The binder covers a patch of a GYD domain-containing protein from Streptomyces, made up of a helix, the edge of a strand and the loop between them. The binder is an 80-residue miniprotein that meets this surface mainly with a short strand and its third helix.

Target sequence: MRMLLKVQMDTQMSNEAIRQGTLEETLGKAMSAIRPEAAYFTTENGCRTAYVFFDLAESADMPKTAEPFFLELGAKVSYTPVMNREDLAKGLGAMETAG

Starting binder sequence: SNNNMEITAEEMEKLVEALKKAGGDEEKIRAILREAWKSAVYGIRVSMAAGILKQEGESDEFVALIKRIGKEVKAEMEAQ

Structure prediction before any mutation:
């Protein structure tokens, strides 16, 4: 299932990761386990934030996916199902036949 | 964000495949990582590539080599 993982990093912990020069390594290592379709870096609610789009094969994968961000960055993490253009077209088509 | 602030599966696959093809050739690895420096997320990409290479069965020695050269290239490029 295509998912958005939103990682809103704790300011103090991510400040420390910046000071130590470890933020990029921490993020890269965590994302190597996810192997995302795409990832973007921004700010949200005044916090360093990553938006990570990936395929969640099963719900049992959720703890291992999130734990590096919880443990290393003190993050607030959320999962949101999302659709790309193809997913949306398929979903709309299925509505027409689900009569 | 923009192209310099994004990571995509396609670009990561290209980077990982190039590194696999370079093998232990440090000059080829260095050239590949200098090219990757154009990305604002270079450090994340190098660390992610190292993790992927490990998952795909590359030796710990090769993964360590990628990480070492990744740091050397960063230092070189920042000194310019």
């Amino acid at each position: 299932m295509r998912m958005l993982l939103k990682v809103q990093m704790d300011t103090q912990m991510s400040n420390e990761a910046i000071r130590q020069g470890t933020l990029e390594e921490t993020l890269g290592k965590a994302m190597s386990a996810i192997r995302p379709e795409a990832a973007y870096f921004t700010t949200e609610n005044g916090c360093r934030t990553a938006y990570v789009f990936f395929d969640l094969a099963e719900s049992a994968d959720m703890p291992k996916t999130a734990e590096p961000f919880f443990l290393e960055l003190g993050a607030k993490v959320s999962y949101t199902p999302v659709m790309n253009r193809e997913d949306l077209a398929k979903g709309l088509g299925a509505m027409e036949t689900a009569g | 964000s923009n192209n310099n602030m994004e990571i995509t599966a396609e670009e990561m696959e290209k980077l990982v495949e190039a590194l696999k093809k370079a093998g232990g050739d440090e000059e080829k690895i260095r050239a590949i990582l200098r090219e990757a420096w154009k990305s604002a997320v270079y450090g994340i990409r190098v660390s992610m590539a190292a993790g992927i290479l490990k998952q795909e069965g590359e030796s710990d020695e090769f993964v360590a080599l990628i990480k070492r050269i990744g740091k050397e290239v960063k230092a070189e490029m920042e000194a310019q």

All structures and binding changes here are computed predictions, not laboratory observations. Each design mutates the binder and is compared with the parent, the best design up to that point.

## Positions 44 and 56

What follows from changing isoleucine 44 to aspartate and glutamate 56 to methionine? Ile44 rests against target Glu24, Leu27 and Phe41, and Glu56 forms a salt bridge with target Arg35.

The design is a far poorer predicted binder, with no reliable placement on the target. A charge in a greasy site and a lost salt bridge are both plausible causes.

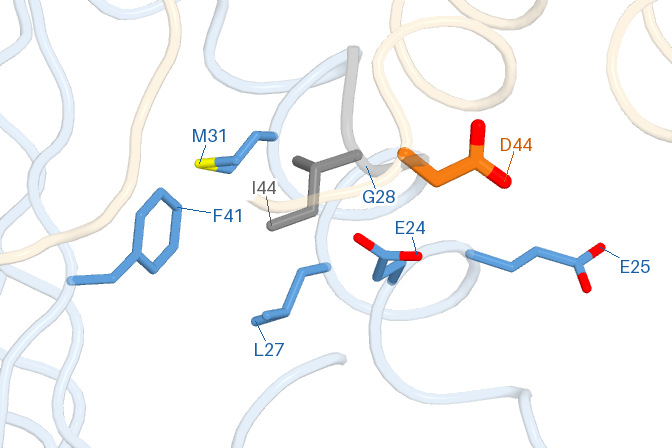
Isoleucine 44 to aspartate, laid onto the parent's pose near target Glu24, Leu27 and Phe41, with the old side chain gray, the new one orange and target residues blue. The close-ups each come from a single predicted structure, whose polar contacts are dashed; the discussion ignores those that don't recur across predictions.

## Positions 1, 6 and 51

How does the binder fare with serine 1 to tyrosine, glutamate 6 to valine and glycine 51 to threonine? Ser1 has no lasting contact, Glu6 lies against target Tyr40, and Gly51 grazes target Ser32.

Predicted affinity falls. The binding geometry is uncertain, so contacts cannot show which mutation is responsible.

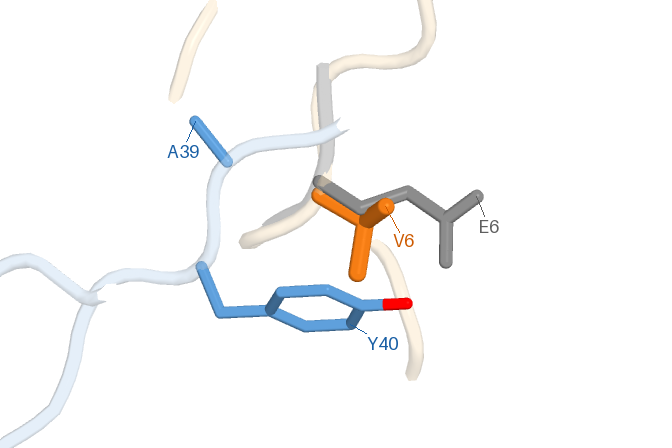
Glutamate 6 to valine, beside target Ala39 and Tyr40.

## Positions 9, 51 and 55

What about alanine 9 to glycine, glycine 51 to glutamine and glutamine 55 to tyrosine? Ala9 touches target Glu37 and hydrogen-bonds to it backbone to backbone. Gly51 skims target Ser32, to which Gln55 hydrogen-bonds.

The modelled interface deteriorates sharply, leaving no trustworthy pose. Glycine may loosen the backbone, and tyrosine may be unable to reproduce glutamine's hydrogen bonds.

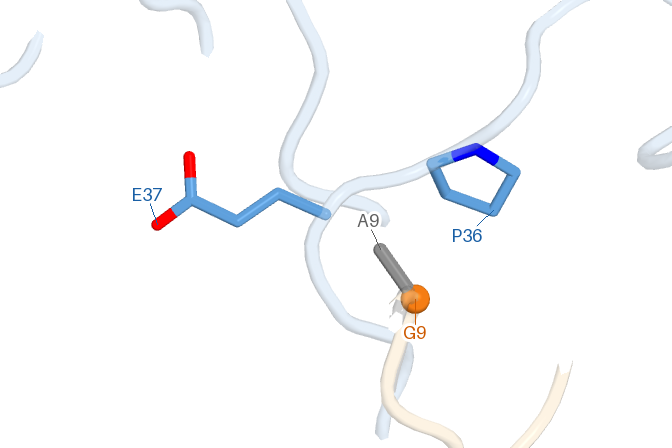
Alanine 9 to glycine, beside target Pro36 and Glu37.

## Position 51

What does glycine 51 to asparagine do alone? The glycine, in the third helix, only brushes target Ser32.

This design is a better predicted binder and becomes the parent. Asn51 leans on target Lys29, and binder Glu6 gains a hydrogen bond to target Tyr40. A modest polar side chain probably fills space that glycine leaves empty.

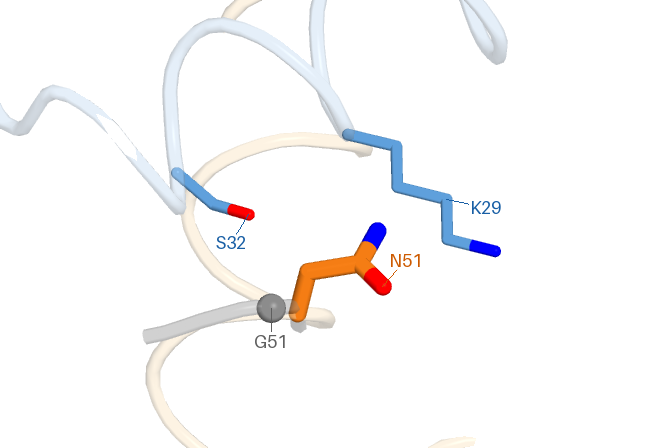
Glycine 51 to asparagine, near target Lys29 and Ser32.

## Positions 6, 44 and 51

What happens with glutamate 6 to proline, isoleucine 44 to alanine and asparagine 51 to lysine? Glu6 touches and hydrogen-bonds to target Tyr40, Ile44 contacts target Glu24, Leu27 and Phe41, and Asn51 meets target Lys29.

Predicted affinity falls steeply, and no dependable pose emerges. Any of the three could contribute: proline distorts strands, alanine removes hydrophobic bulk, and lysine may repel target Lys29.

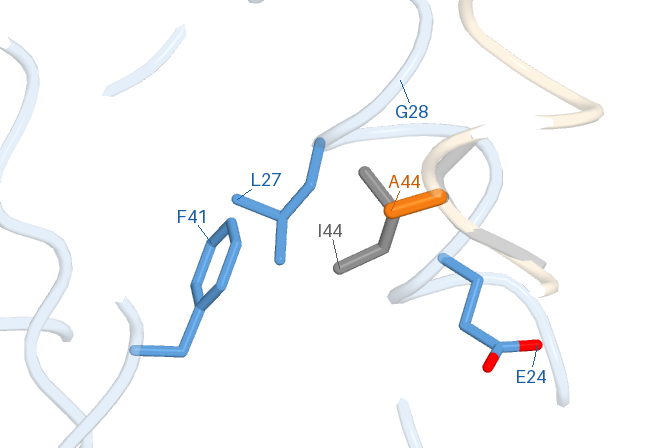
Isoleucine 44 to alanine, laid onto the parent's pose near target Glu24, Leu27 and Phe41.

## Positions 9 and 48

What comes of alanine 9 to phenylalanine with methionine 48 to glutamine? Ala9 adjoins target Glu37, while Met48 nestles among target Gly28, Met31, Ser32 and Pro36.

The pair is expected to reduce affinity greatly, and the binder's position becomes uncertain. Phenylalanine may crowd the target's strand, and glutamine may be too polar for methionine's niche.

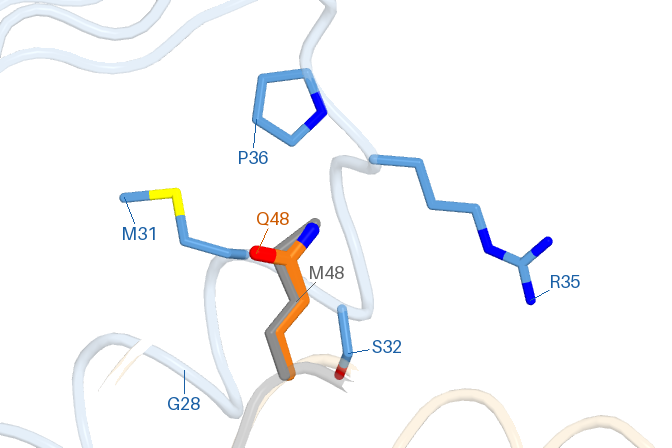
Methionine 48 to glutamine, among target Gly28, Met31, Ser32 and Pro36.

## Positions 6 and 51

How do glutamate 6 to glutamine and asparagine 51 to serine compare with the parent? Glu6 rests on and hydrogen-bonds to target Tyr40, and Asn51 lies against target Lys29.

The result is a poorer predicted binder. Gln6 preserves the contacts with Tyr40, but Ser51 hardly reaches target Lys29 or Ser32, and binder Ser47 leaves target Gly28. Looser contact between the helices is the likelier cause.

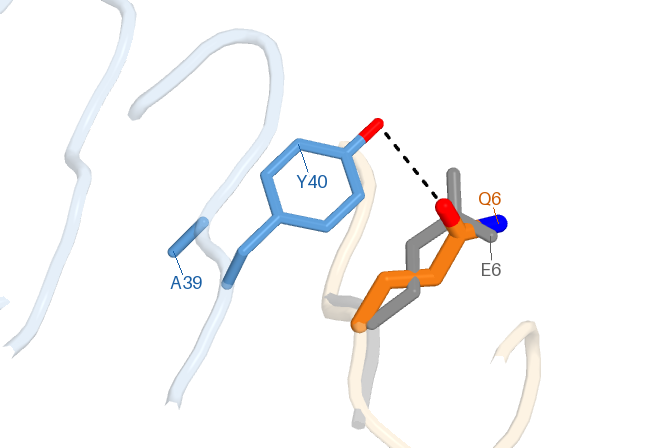
Glutamate 6 to glutamine, beside target Ala39 and Tyr40.

## Positions 43, 47 and 56

What is the effect of glycine 43 to aspartate, serine 47 to tyrosine and glutamate 56 to aspartate? Gly43 grazes target Glu24. Ser47 touches target Glu25 and Gly28 and hydrogen-bonds to the Glu25 backbone. Glu56 pairs with target Arg35.

The modelled interface deteriorates. Asp56 keeps its salt bridge, but Tyr47 retains only the packing against Glu25. Asp43 presses a like charge against Glu24, which loses its salt bridge to binder Lys74. Repulsion and the missing hydrogen bond may both matter.

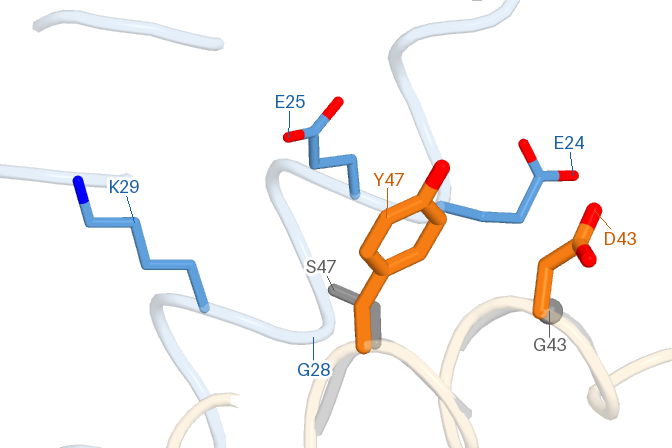
Serine 47 to tyrosine and glycine 43 to aspartate, near target Glu24, Glu25, Gly28 and Lys29.

## Positions 48 and 51

What if the mutations are methionine 48 to aspartate and asparagine 51 to glycine? Met48 contacts target Gly28, Met31, Ser32 and Pro36, and Asn51 contacts target Lys29.

Predicted affinity falls a long way, with no credible pose. Burying a charge at 48 is probably costly, and glycine also undoes the earlier gain at 51.

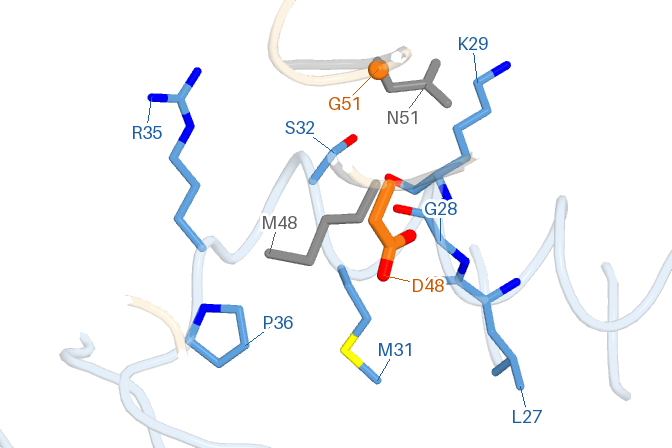
Methionine 48 to aspartate and asparagine 51 to glycine, laid onto the parent's pose near target Gly28, Lys29, Met31, Ser32 and Pro36.

## Positions 6, 28 and 69

Where do glutamate 6 to leucine, lysine 28 to alanine and isoleucine 69 to valine lead? Glu6 touches and hydrogen-bonds to target Tyr40, while the other two make no persistent target contact.

Together they are expected to enhance affinity, and all three are carried forward. Leu6 gives up the hydrogen bond but lies across target Ala38 and Tyr40. That hydrophobic contact may help, although binder Ala28 and Val69, still clear of the target, could act through the fold.

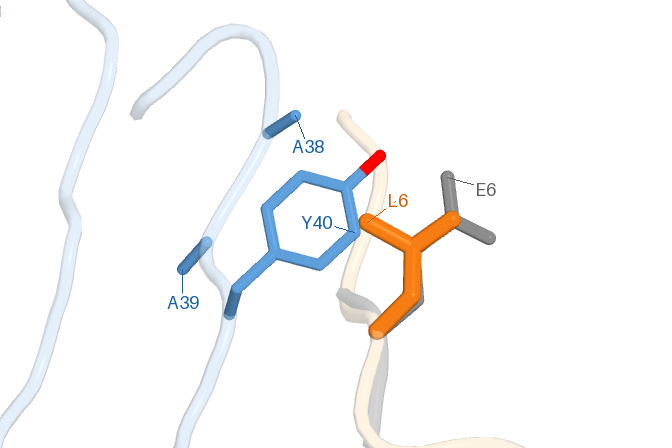
Glutamate 6 to leucine, beside target Ala38, Ala39 and Tyr40.

## Positions 5, 44 and 51

What do methionine 5 to phenylalanine, isoleucine 44 to leucine and asparagine 51 to aspartate bring? Met5 touches target Phe41 and pairs with its backbone, Ile44 contacts target Glu24, Leu27 and Phe41, and Asn51 meets target Lys29.

They make a much poorer predicted binder. Phe5 keeps methionine's contacts, but Leu44 loses Glu24 and Asp51 only skims the target helix. Binder Gln55 gains packing on target Ser32, while Ser47 loses target Gly28 and its hydrogen bond to target Glu25. The helices seem to fit less closely.

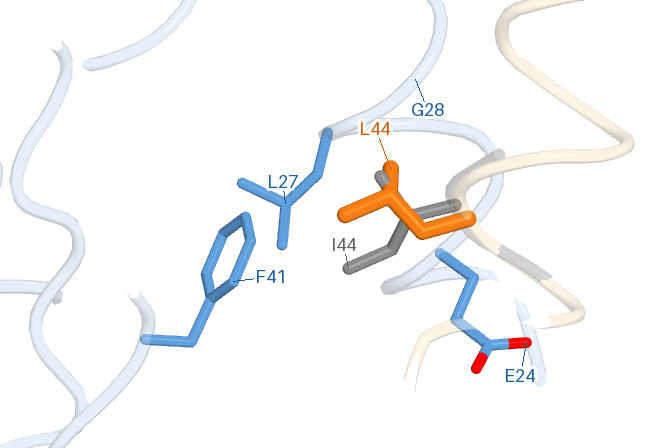
Isoleucine 44 to leucine, near target Glu24, Leu27 and Phe41.

## Position 12

What does methionine 12 to tryptophan change? Met12, in the first helix, has no regular contact with the target.

Predicted affinity falls, even though Trp12 lies against target Arg35 and hydrogen-bonds to the backbone of target Pro36. These added contacts do not explain the loss.

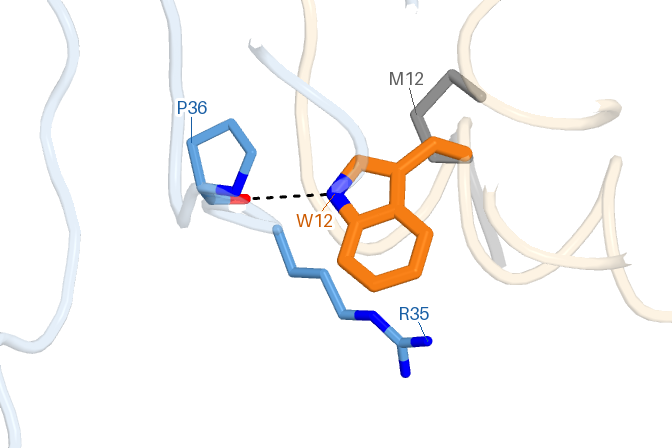
Methionine 12 to tryptophan, beside target Arg35 and Pro36.

## Positions 6, 51 and 52

How does the design respond to leucine 6 to isoleucine, asparagine 51 to glycine and isoleucine 52 to methionine? Leu6 covers target Ala38 and Tyr40, Asn51 touches target Lys29, and Ile52 sits against target Ser32 and Arg35.

The modelled interface deteriorates markedly. Met52 keeps the same partners, but Ile6 loses Ala38, Gly51 loses Lys29, and binder Gln55 drops a hydrogen bond to Ser32. Several small losses probably add up.

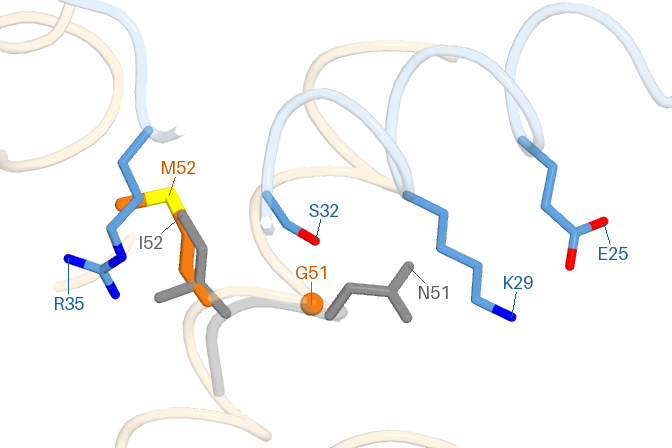
Isoleucine 52 to methionine and asparagine 51 to glycine, near target Lys29, Ser32 and Arg35.

## Position 74

What results from lysine 74 to alanine? Lys74 reaches from the fourth helix to form a salt bridge with target Glu24.

The mutation is expected to reduce affinity. Ala74 makes no lasting target contact, and although binder Gln55 gains packing on target Ser32, this apparently cannot replace the charge pair.

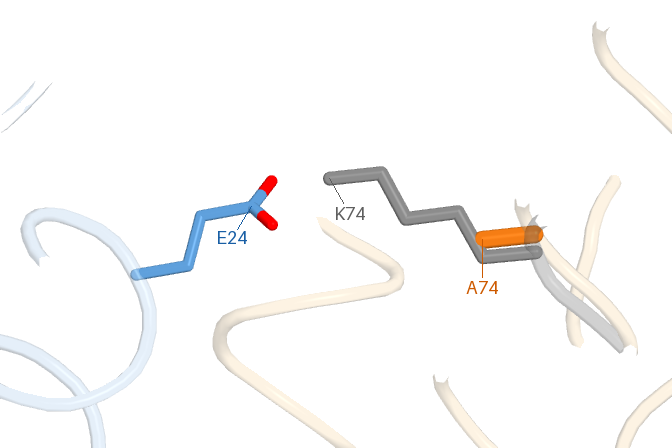
Lysine 74 to alanine, near target Glu24.

## Positions 4, 12 and 37

What about asparagine 4 to threonine, methionine 12 to tryptophan and tryptophan 37 to valine together? None of the old residues touches the target consistently.

Predicted affinity rises, and all three pass to the new parent. Trp12 again meets target Arg35 and the Pro36 backbone, while Thr4 and Val37 stay off the target. Since Trp12 alone is unfavorable, the gain depends on one or both companions, perhaps through the binder's own packing.

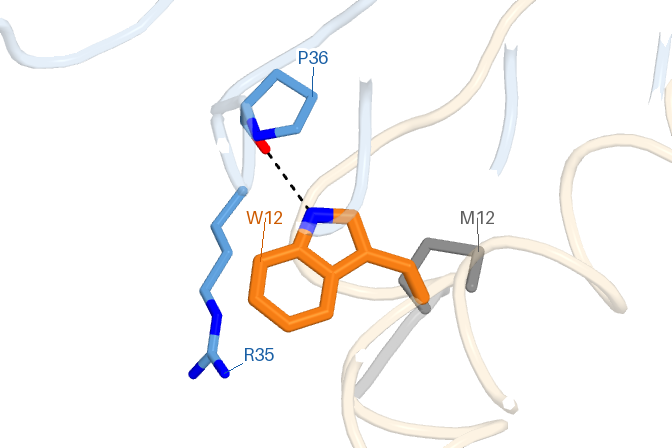
Methionine 12 to tryptophan, with target Arg35 and Pro36.

## Positions 36 and 40

How do alanine 36 to tyrosine and alanine 40 to proline play out? Binder Ala36 has no stable target contact, and Ala40, in a loop, brushes target Glu24.

The design is a better predicted binder, so both mutations stay. Their target contacts are unchanged and offer no explanation, though proline might stiffen the loop before the third helix.

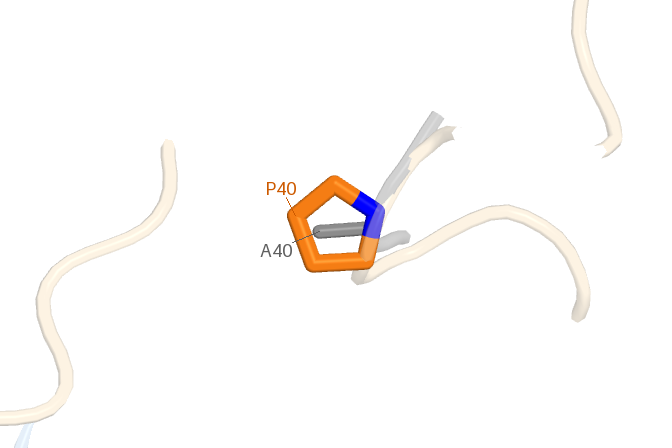
Alanine 40 to proline, with no target residue near enough to be drawn.

## Positions 5, 7 and 48

What follows from methionine 5 to alanine, isoleucine 7 to valine and methionine 48 to tyrosine? Met5 and Ile7 both press on target Phe41 and pair with the target strand's backbone. Met48 contacts target Gly28, Met31, Ser32 and Pro36.

Predicted affinity falls. The backbone pairing survives, but neither shortened side chain packs against Phe41, a likely cost. Tyr48 trades Pro36 for target Arg35. Binder Trp12 shifts from Arg35 to packing on Met31 and Pro36, losing its hydrogen bond. Arg35 also gains a salt bridge with binder Glu13 and loses a hydrogen bond with binder Gln55.

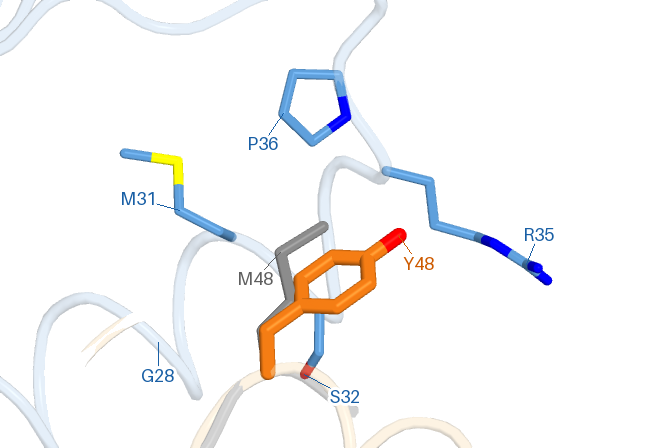
Methionine 48 to tyrosine, among target Gly28, Met31, Ser32, Arg35 and Pro36.

## What the target wants

Which design is best overall? It is the one completed by Tyr36 and Pro40, which also carries Thr4, Leu6, Trp12, Ala28, Val37, Asn51 and Val69. It is a far better predicted binder than the start, with a confidently modelled interface.

Final binder sequence: SNNTMLITAEEWEKLVEALKKAGGDEEAIRAILREYVKSPVYGIRVSMAANILKQEGESDEFVALIKRVGKEVKAEMEAQ

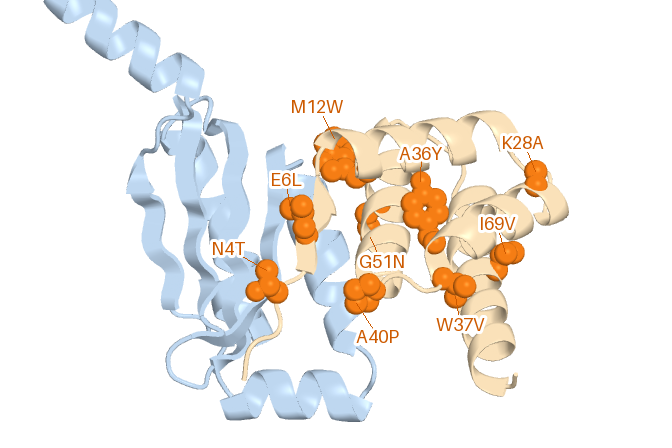
The final complex, with the target pale blue, the binder pale orange and side chains that differ from the start as orange spheres.

What do the predictions favor? They favor backbone pairing from binder positions 5, 7 and 9 to target Phe41, Ala39 and Glu37. Hydrophobic Met5, Ile7, Val41 and Ile44 gather around target Phe41, Leu6 covers target Tyr40, and Met48 fits between the target's helix and loop.

Along the target helix, the preference is for polar binder residues: small Ser47 hydrogen-bonding to the backbone, Asn51 against target Lys29 and Gln55 at target Ser32, with hydrophobic Ile52 alongside. Opposite charges flank the patch, binder Lys74 pairing with target Glu24 and binder Glu56 with target Arg35. Binder Trp12 is favored only in combination with other mutations.

The predictions argue against removing binder Lys74 or returning position 51 to glycine. More tentatively, since these mutations come in groups, they discourage charged or polar residues at 44 and 48, smaller side chains around target Phe41, bulk at 47, and a negative charge beside target Glu24.